# A nanobody against a short-chain dehydrogenase

The target is a short-chain dehydrogenase from Alcanivoracaceae: MKSLKGKVMVVVDGTSDVGVQMVRALAAEGAAVVVGYAECRVSAETLVDEIIHAGGQAVALRADARQRDDMTTLFSVVREIFGRLDVLVQRAGRSGQRMLVRMSPDARRQHVNALLGVIREALVRTSGLLTVVPTPGAAAAAWVPDHATQPLPAGVLARAVLPAPQALQ

The starting nanobody, numbered sequentially along its chain: QVQLQESGGGLVQAGGSLRLSCAGSGRTSSPNMMAWFRQAPGKEREFVSSIRTSDGRTVYRDSVKGRFTIARDNAANAVYLQMNSLKPEDTAVYYCAAFSQARFNFYWGQGTQVTVSS

The two are predicted to dock like this:
């Protein structure tokens, strides 16, 4: 099933345990996936080769999520390569990363599947860049709206979190 | 296969200029985008600049914007990087790269050394 065909995804921490699973899952659903990494180039390129061999679309691009210039550059390059950017899967915060590491393999697979469900549902409603934080216990997808809450400056990651999963029904 | 060959690197004083060249060869493939990346000692390879082959739209990393200019010669299938106002932090091996939609990946050159002395 290719529910994400034609979509372009950036996974910022694409070589982390959860990041690798997200990259694989998004690519399996037909998305073109940018594997972001700060230091683990060989791991990122190996994952890209795996995806391409399986008939998917991926590219590895270096960007340190803590550096604004890196992220601004990443967004620009992605838009030039693909002409669009639909979803940004951010790096989880330190406490969220601790929770992700403690998950059993089955719980992690279920979490990744829940994140895909959140992404699919949110993409029906979103007209701009969708930001997803992969923190356990709160599947979050966020578009940072409107005139009352200013979006972050260009090139800065949006850091809004949707309510807990029951809000997605 | 597309083959990329860089030239024009060297040693230059801070504030100086260099022009890098990248010539591409290969069967019938025409890349969708040509780009320059660089790798400083002890660091990972990072994006510098790109040019889209269809319309010439350019992208620059913020730290080089205004100092570096990328240009393409469609007839020669070549790309150039004019580097002005060079700084010691620009010291790196500069790689030419081409993105091919057909492969959905980058082809890379072998790199040319740029050293900016203070």
């Amino acid at each position: 099933m290719k529910s994400l065909k034609g979509k372009v995804m950036v996974v910022v921490d694409g070589t982390s345990d959860v990041g690798v699973q997200m990259v694989r899952a998004l690519a399996a659903e037909g998305a073109a996936v940018v594997v972001g990494y700060a230091e683990c180039r060989v791991s990122a390129e190996t994952l890209v080769d795996e995806i391409i061999h399986a008939g998917g679309q991926a590219v590895a691009l270096r960007a340190d999520a803590r550096q604004r210039d890196d992220m601004t550059t990443l967004f620009s390059v992605v838009r030039e390569i693909f002409g669009r950017l639909d979803v940004l899967v951010q790096r989880a915060g330190r406490s969220g990363q601790r929770m992700l590491v403690r998950m059993s393999p089955d719980a992690r697979r279920q979490h990744v599947n829940a994140l895909l469900g959140v992404i699919r549902e949110a993409l029906v409603r979103t007209s701009g860049l969708l930001t997803v934080v992969p923190t356990p216990g709160a599947a979050a997808a966020a578009w940072v709206p409107d005139h009352a809450t200013q979006p972050l400056p260009a090139g800065v990651l949006a850091r809004a979190v949707l309510p807990a999963p029951q809000a997605l029904q | 296969q597309v083959q990329l060959q860089e030239s024009g690197g060297g040693l230059v004083q801070a504030g100086g200029s260099l022009r890098l060249s990248c010539a591409g060869s290969g069967r019938t493939s025409s890349p969708n985008m040509m780009a320059w990346f660089r790798q400083a000692p002890g660091k990972e390879r990072e994006f510098v600049s790109s040019i889209r082959t269809s319309d010439g739209r350019t992208v620059y990393r913020d730290s080089v914007k205004g100092r570096f200019t990328i240009a393409r010669d469609n007839a020669a299938n070549a790309v150039y990087l004019q580097m002005n106002s060079l700084k010691p932090e620009d010291t790196a091996v500069y790689y030419c790269a081409a993105f091919s939609q057909a492969r959905f990946n980058f082809y890379w050159g072998q790199g040319t050394q740029v050293t900016v002395s203070s």

All structures and binding outcomes here are computed predictions, not laboratory measurements.

## CDR2 and CDR3

The first round puts tyrosine in place of the binder's Arg52 and valine in place of its Phe104. The prediction for this pair is that binding is sharply down. In the starting design, Arg52 in CDR2 forms a salt bridge with target Glu80, while Phe104 in CDR3 rests against target Ala32, Gln57, Ala58 and Phe82. The variant cannot be placed reliably, and neither mutation can be blamed alone. The starting design remains the current lead.

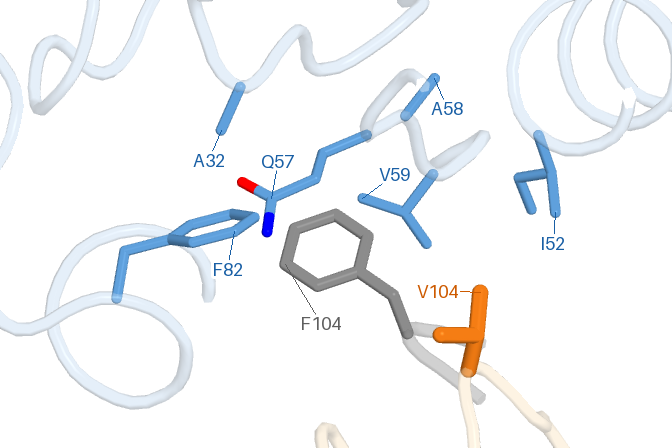
Valine in place of Phe104, overlaid on the earlier pose, with the old side chain gray, the new one orange, and target residues including Ala32, Gln57 and Phe82 blue. These views use one predicted model apiece and draw its polar contacts as dashes; the text goes by what most predictions agree on, which may be fewer bonds.

Histidine in place of Phe104, with no other mutation, pushes predicted binding downward. No dependable pose emerges. Histidine keeps a flat ring but is smaller and more polar, which plausibly suits this largely nonpolar patch less well.

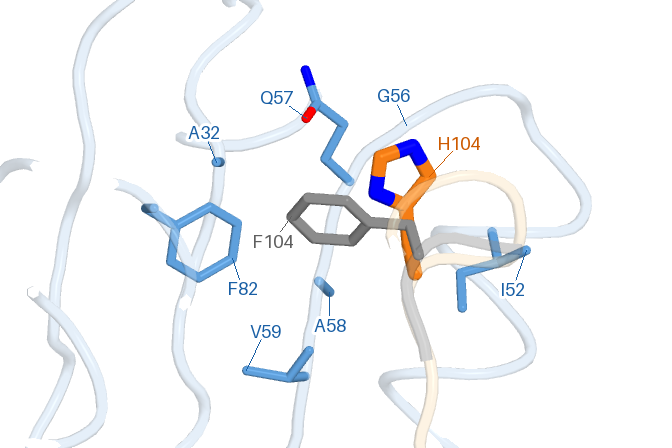
Histidine in place of Phe104, near target Ala32, Gln57, Ala58 and Phe82.

Here is what isoleucine in place of Ser100 and arginine in place of Asn105 do together in CDR3: they raise predicted affinity. Position 100 makes no lasting target contact before or after. Asn105 only grazes target Ile52 and Val59, whereas the longer, positive arginine forms a salt bridge with target Asp49. That bridge is a possible explanation, but the round does not separate the two mutations. Both enter the current lead.

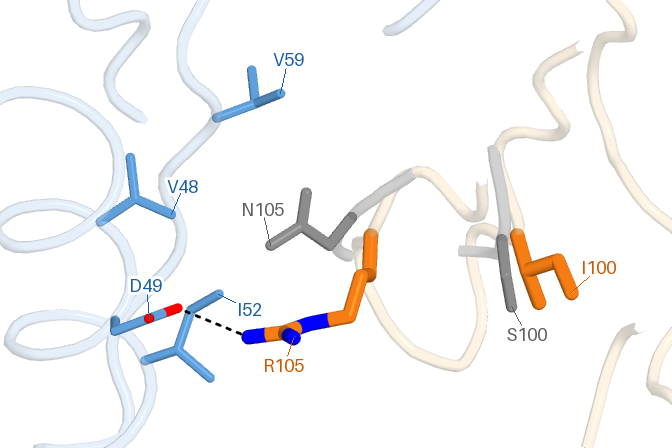
Isoleucine in place of Ser100 and arginine in place of Asn105, with target Asp49, Ile52 and Val59.

Relative to the current lead, a variant with serine in place of Arg52 and alanine in place of Arg57 is predicted to bind worse. Both CDR2 arginines form salt bridges with target Glu80, which their short replacements hardly reach. The binder's Asp55 also now lies near that glutamate, so attraction seems to give way to repulsion. Both arginines stay.

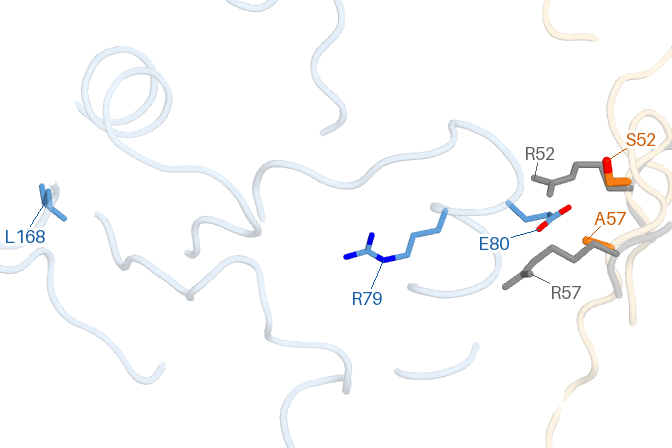
Serine in place of Arg52 and alanine in place of Arg57, near target Arg79 and Glu80.

What asparagine in place of Phe104 does to modelled binding is weaken it greatly. The complex is too uncertain to show new contacts, but a small polar amide is probably a poor substitute for a ring lying against target Ala32, Ala58 and Phe82.

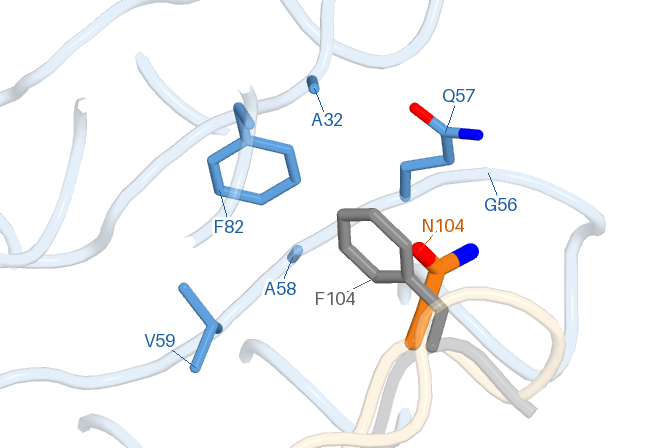
Asparagine in place of Phe104, near target Ala32, Gln57, Ala58 and Phe82.

The variant with histidine in place of Phe104, now alongside Ile100 and Arg105, is expected to bind far less tightly than the current lead. Again it has no trustworthy pose. The neighbouring mutations apparently cannot make up for the loss of phenylalanine's packing.

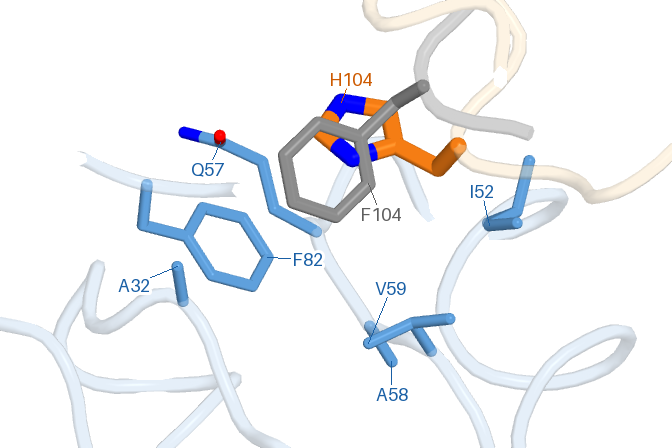
Histidine in place of Phe104, with target Ala32, Ile52, Val59 and Phe82.

## CDR1 and CDR2 along the Glu80 helix

The call for aspartate in place of Met33, in CDR1, is that predicted binding is up. Both side chains lie against target Ile81. Elsewhere, binder Glu44 gains contact with target Tyr37, and binder Ser63 gains a backbone hydrogen bond with target Asp69. Binder Arg57 and Phe106 lose their packing against target Glu80 and Leu61, respectively. A charge beside isoleucine is no obvious advantage, and these mixed shifts do not clearly explain the gain. Asp33 joins the current lead.

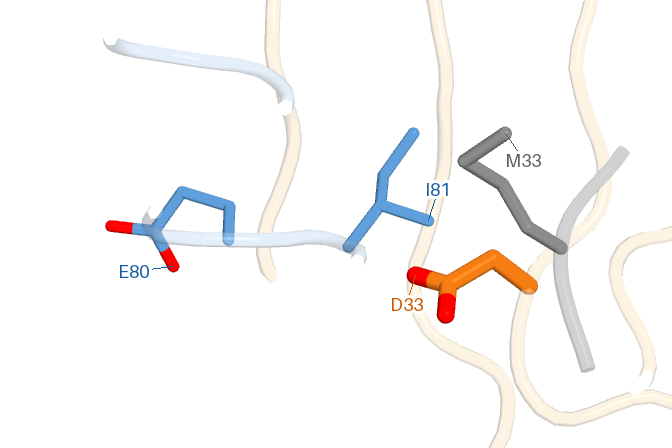
Aspartate in place of Met33, beside target Glu80 and Ile81.

Put simply, alanine in place of the binder's Val59 pushes computed binding steeply downward. This CDR2 valine spans target Ser76 and Glu80, one helical turn apart, while alanine reaches only Glu80. The hydrogen bond from binder Ser63 also disappears. Valine's branched side chain seems to fill space against the helix that a lone methyl group leaves open.

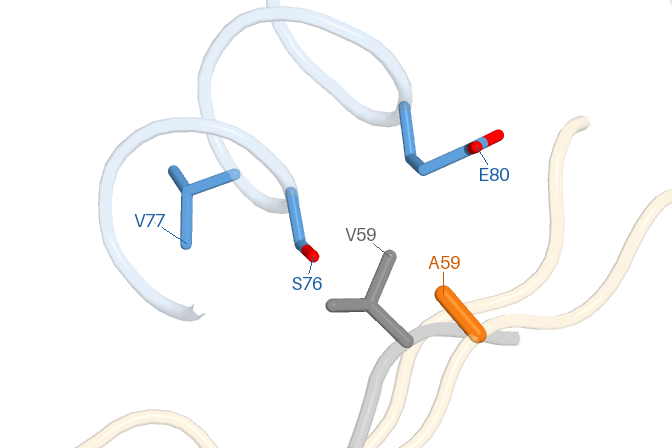
Alanine in place of binder Val59, facing target Ser76, Val77 and Glu80.

## The CDR3 rings around target Phe82

Here is what leucine in place of Phe104 does to this binder: it greatly lowers predicted affinity. In the current lead, the ring touches target Val59 as well as Ala32, Gln57, Ala58 and Phe82. With leucine, the binder's placement is uncertain. Since leucine is also hydrophobic, the ring's size and flat shape probably matter too.

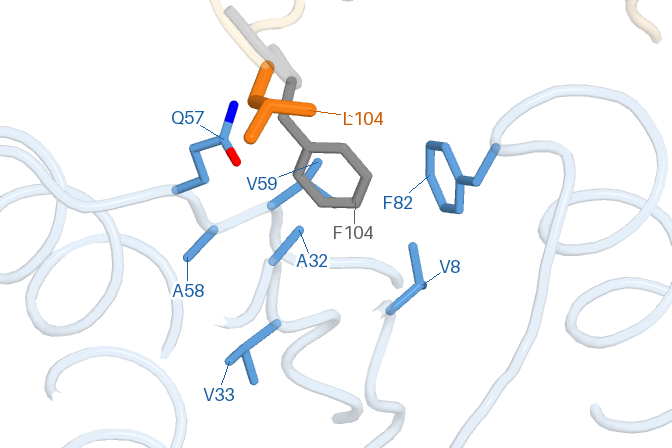
Leucine in place of Phe104, overlaid on the earlier pose near target Ala32, Ala58, Val59 and Phe82.

Compared with the current lead, the design with methionine in place of Phe99 is predicted to bind much worse. Methionine keeps both of the ring's partners, target Ile81 and Phe82, so the local contacts do not explain the drop. Farther away, binder Val59 leaves target Ser76 and binder Ser63 loses its hydrogen bond. A flexible chain may seat the binder less firmly than a rigid ring.

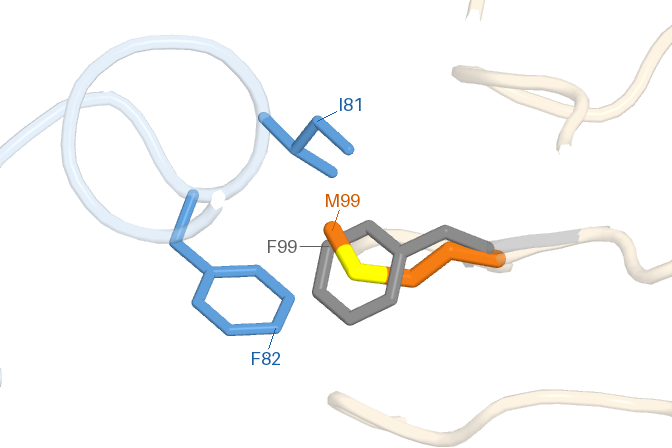
Methionine in place of Phe99, beside target Ile81 and Phe82.

What methionine in place of Phe106 does to predicted binding is weaken it severely. Phenylalanine presses against Ile81 and Phe82 on the target helix, whereas methionine meets Val59 on a target strand. Binder Glu44 also loses target Tyr37, and the Ser63 hydrogen bond goes. The strand contact appears to be poor compensation for those on the helix.

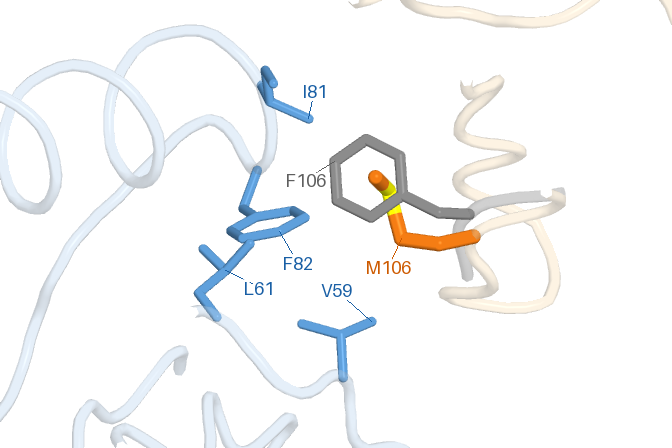
Methionine in place of Phe106, among target Val59, Leu61, Ile81 and Phe82.

The variant with valine in place of Phe106 is expected to hold the target much less tightly than the current lead. Valine likewise trades target Ile81 and Phe82 for target Val59. Binder Gln101 and Phe104 pick up target Phe82 and Val33, respectively, but binder Ser50 and Val59 lose helix contacts, and binder Asp33 approaches the like-charged target Glu80. Removing this ring seems to disturb the wider fit, and all three phenylalanines stay.

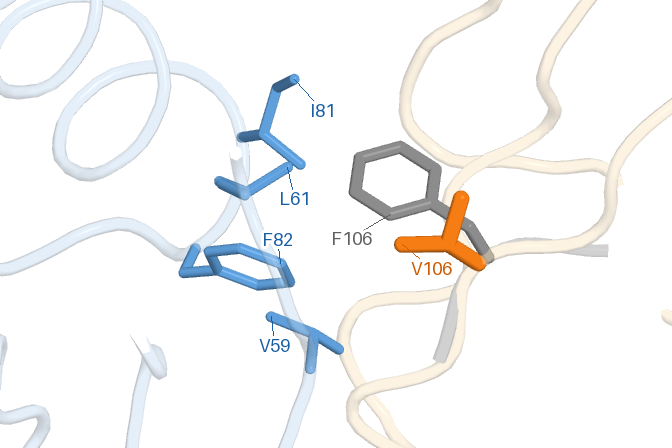
Valine in place of Phe106, among target Val59, Leu61, Ile81 and Phe82.

## CDR3 beside target Ile52 and Gln57

For alanine in place of Arg103, the prediction is that binding is up. The arginine only brushes target Gln57, and alanine has no persistent contact, so no new interaction explains the gain. The binder's Ser63 hydrogen bond is lost here too, which suggests that its loss alone does not account for the earlier drops. Ala103 is carried into the current lead.

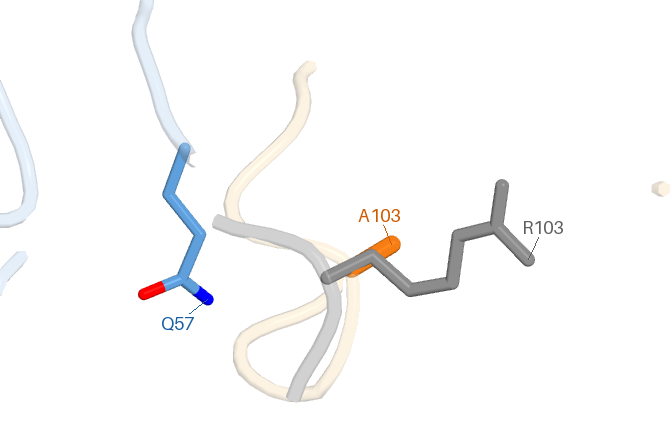
Alanine in place of Arg103, near target Gln57.

In short, methionine in place of Arg105 drives modelled binding far downward. In the current lead, this arginine lies against target Ile52, and its earlier bridge to target Asp49 is no longer evident. Methionine could in principle offer similar packing, yet the variant has no reliable pose. Arginine's charged tip may contribute something these contacts do not reveal.

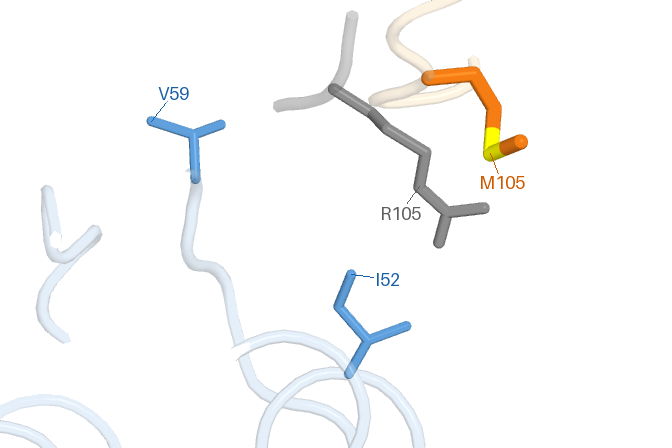
Methionine in place of Arg105, overlaid on the earlier pose beside target Ile52 and Val59.

Here is what histidine in place of Phe104 does with Asp33 and Ala103 present: it sharply lowers expected affinity. Phenylalanine's packing against the target strands and Phe82 again gives way to an uncertain complex, consistent with a polar ring being ill suited to this patch.

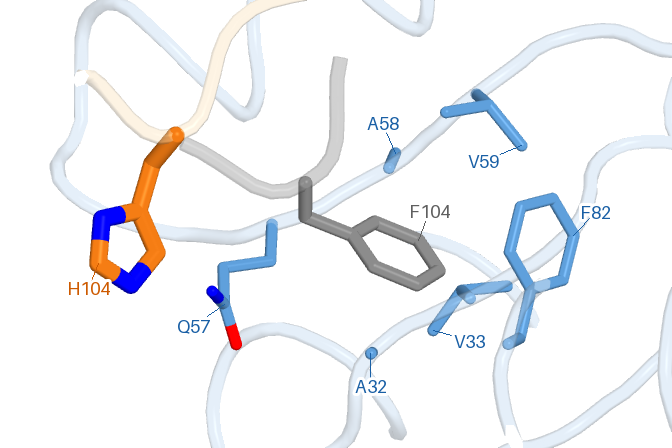
Histidine in place of Phe104, overlaid on the earlier pose near target Ala32, Gln57, Val59 and Phe82.

Relative to the current lead, the design with leucine in place of Phe104 is predicted to bind far worse. No convincing arrangement replaces the ring's contacts, again suggesting that nonpolar character alone is insufficient. Phe104 stays.

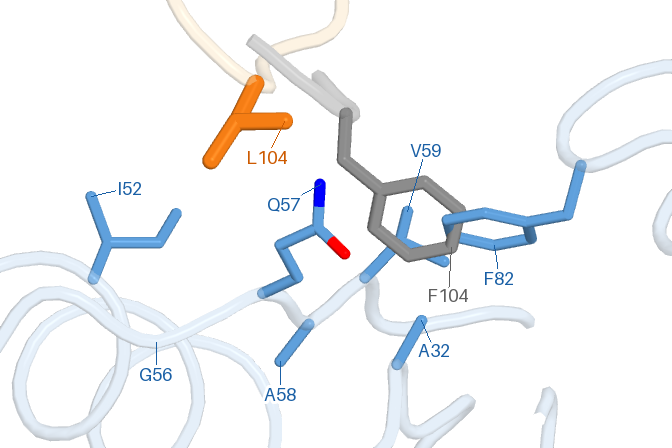
Leucine in place of Phe104, near target Ala32, Gln57, Ala58 and Phe82.

## The whole interface

The best design overall carries Asp33, Ile100, Ala103 and Arg105. It has a confidently modelled interface and is predicted to bind far better than the starting nanobody.

Its sequence: QVQLQESGGGLVQAGGSLRLSCAGSGRTSSPNDMAWFRQAPGKEREFVSSIRTSDGRTVYRDSVKGRFTIARDNAANAVYLQMNSLKPEDTAVYYCAAFIQAAFRFYWGQGTQVTVSS

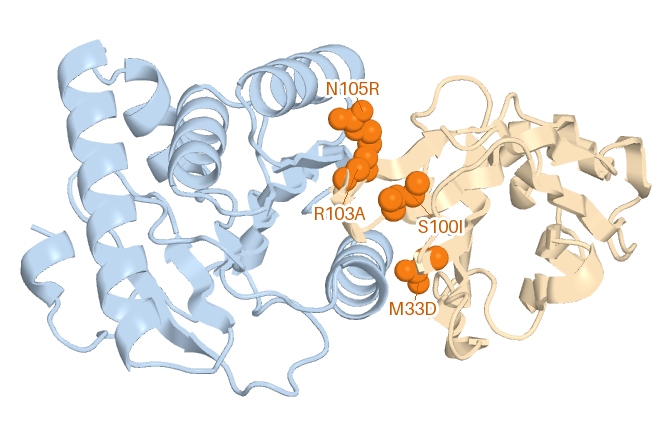
The final complex, with the target pale blue, the binder pale orange and the side chains that differ from the start as orange spheres.

The predictions favor a binder that presents phenylalanines at 99 and 106 to target Ile81 and Phe82, and another at 104 to target Ala32, Gln57, Ala58, Val59 and Phe82. Around these rings, they favor valine at binder position 59 against the helix and arginine at 105 beside target Ile52. They also favor keeping the CDR2 arginines 52 and 57, although neither is tested alone. Only Arg52 retains a contact in the final model, a hydrogen bond to the backbone of target Glu80. Aspartate at binder position 33 and alanine at 103 are preferred for less clear reasons.

The framework adds contacts that no round tests, including Phe47 against target Thr73 and Val77, and salt bridges from Arg45 to target Glu45 and from Arg61 to target Asp69 and Asp70.

By these predictions, the changes to avoid in the binder are replacing the CDR3 phenylalanines with smaller, more flexible or more polar side chains, trimming Val59, exchanging Arg105 for methionine, and removing both positive charges near target Glu80.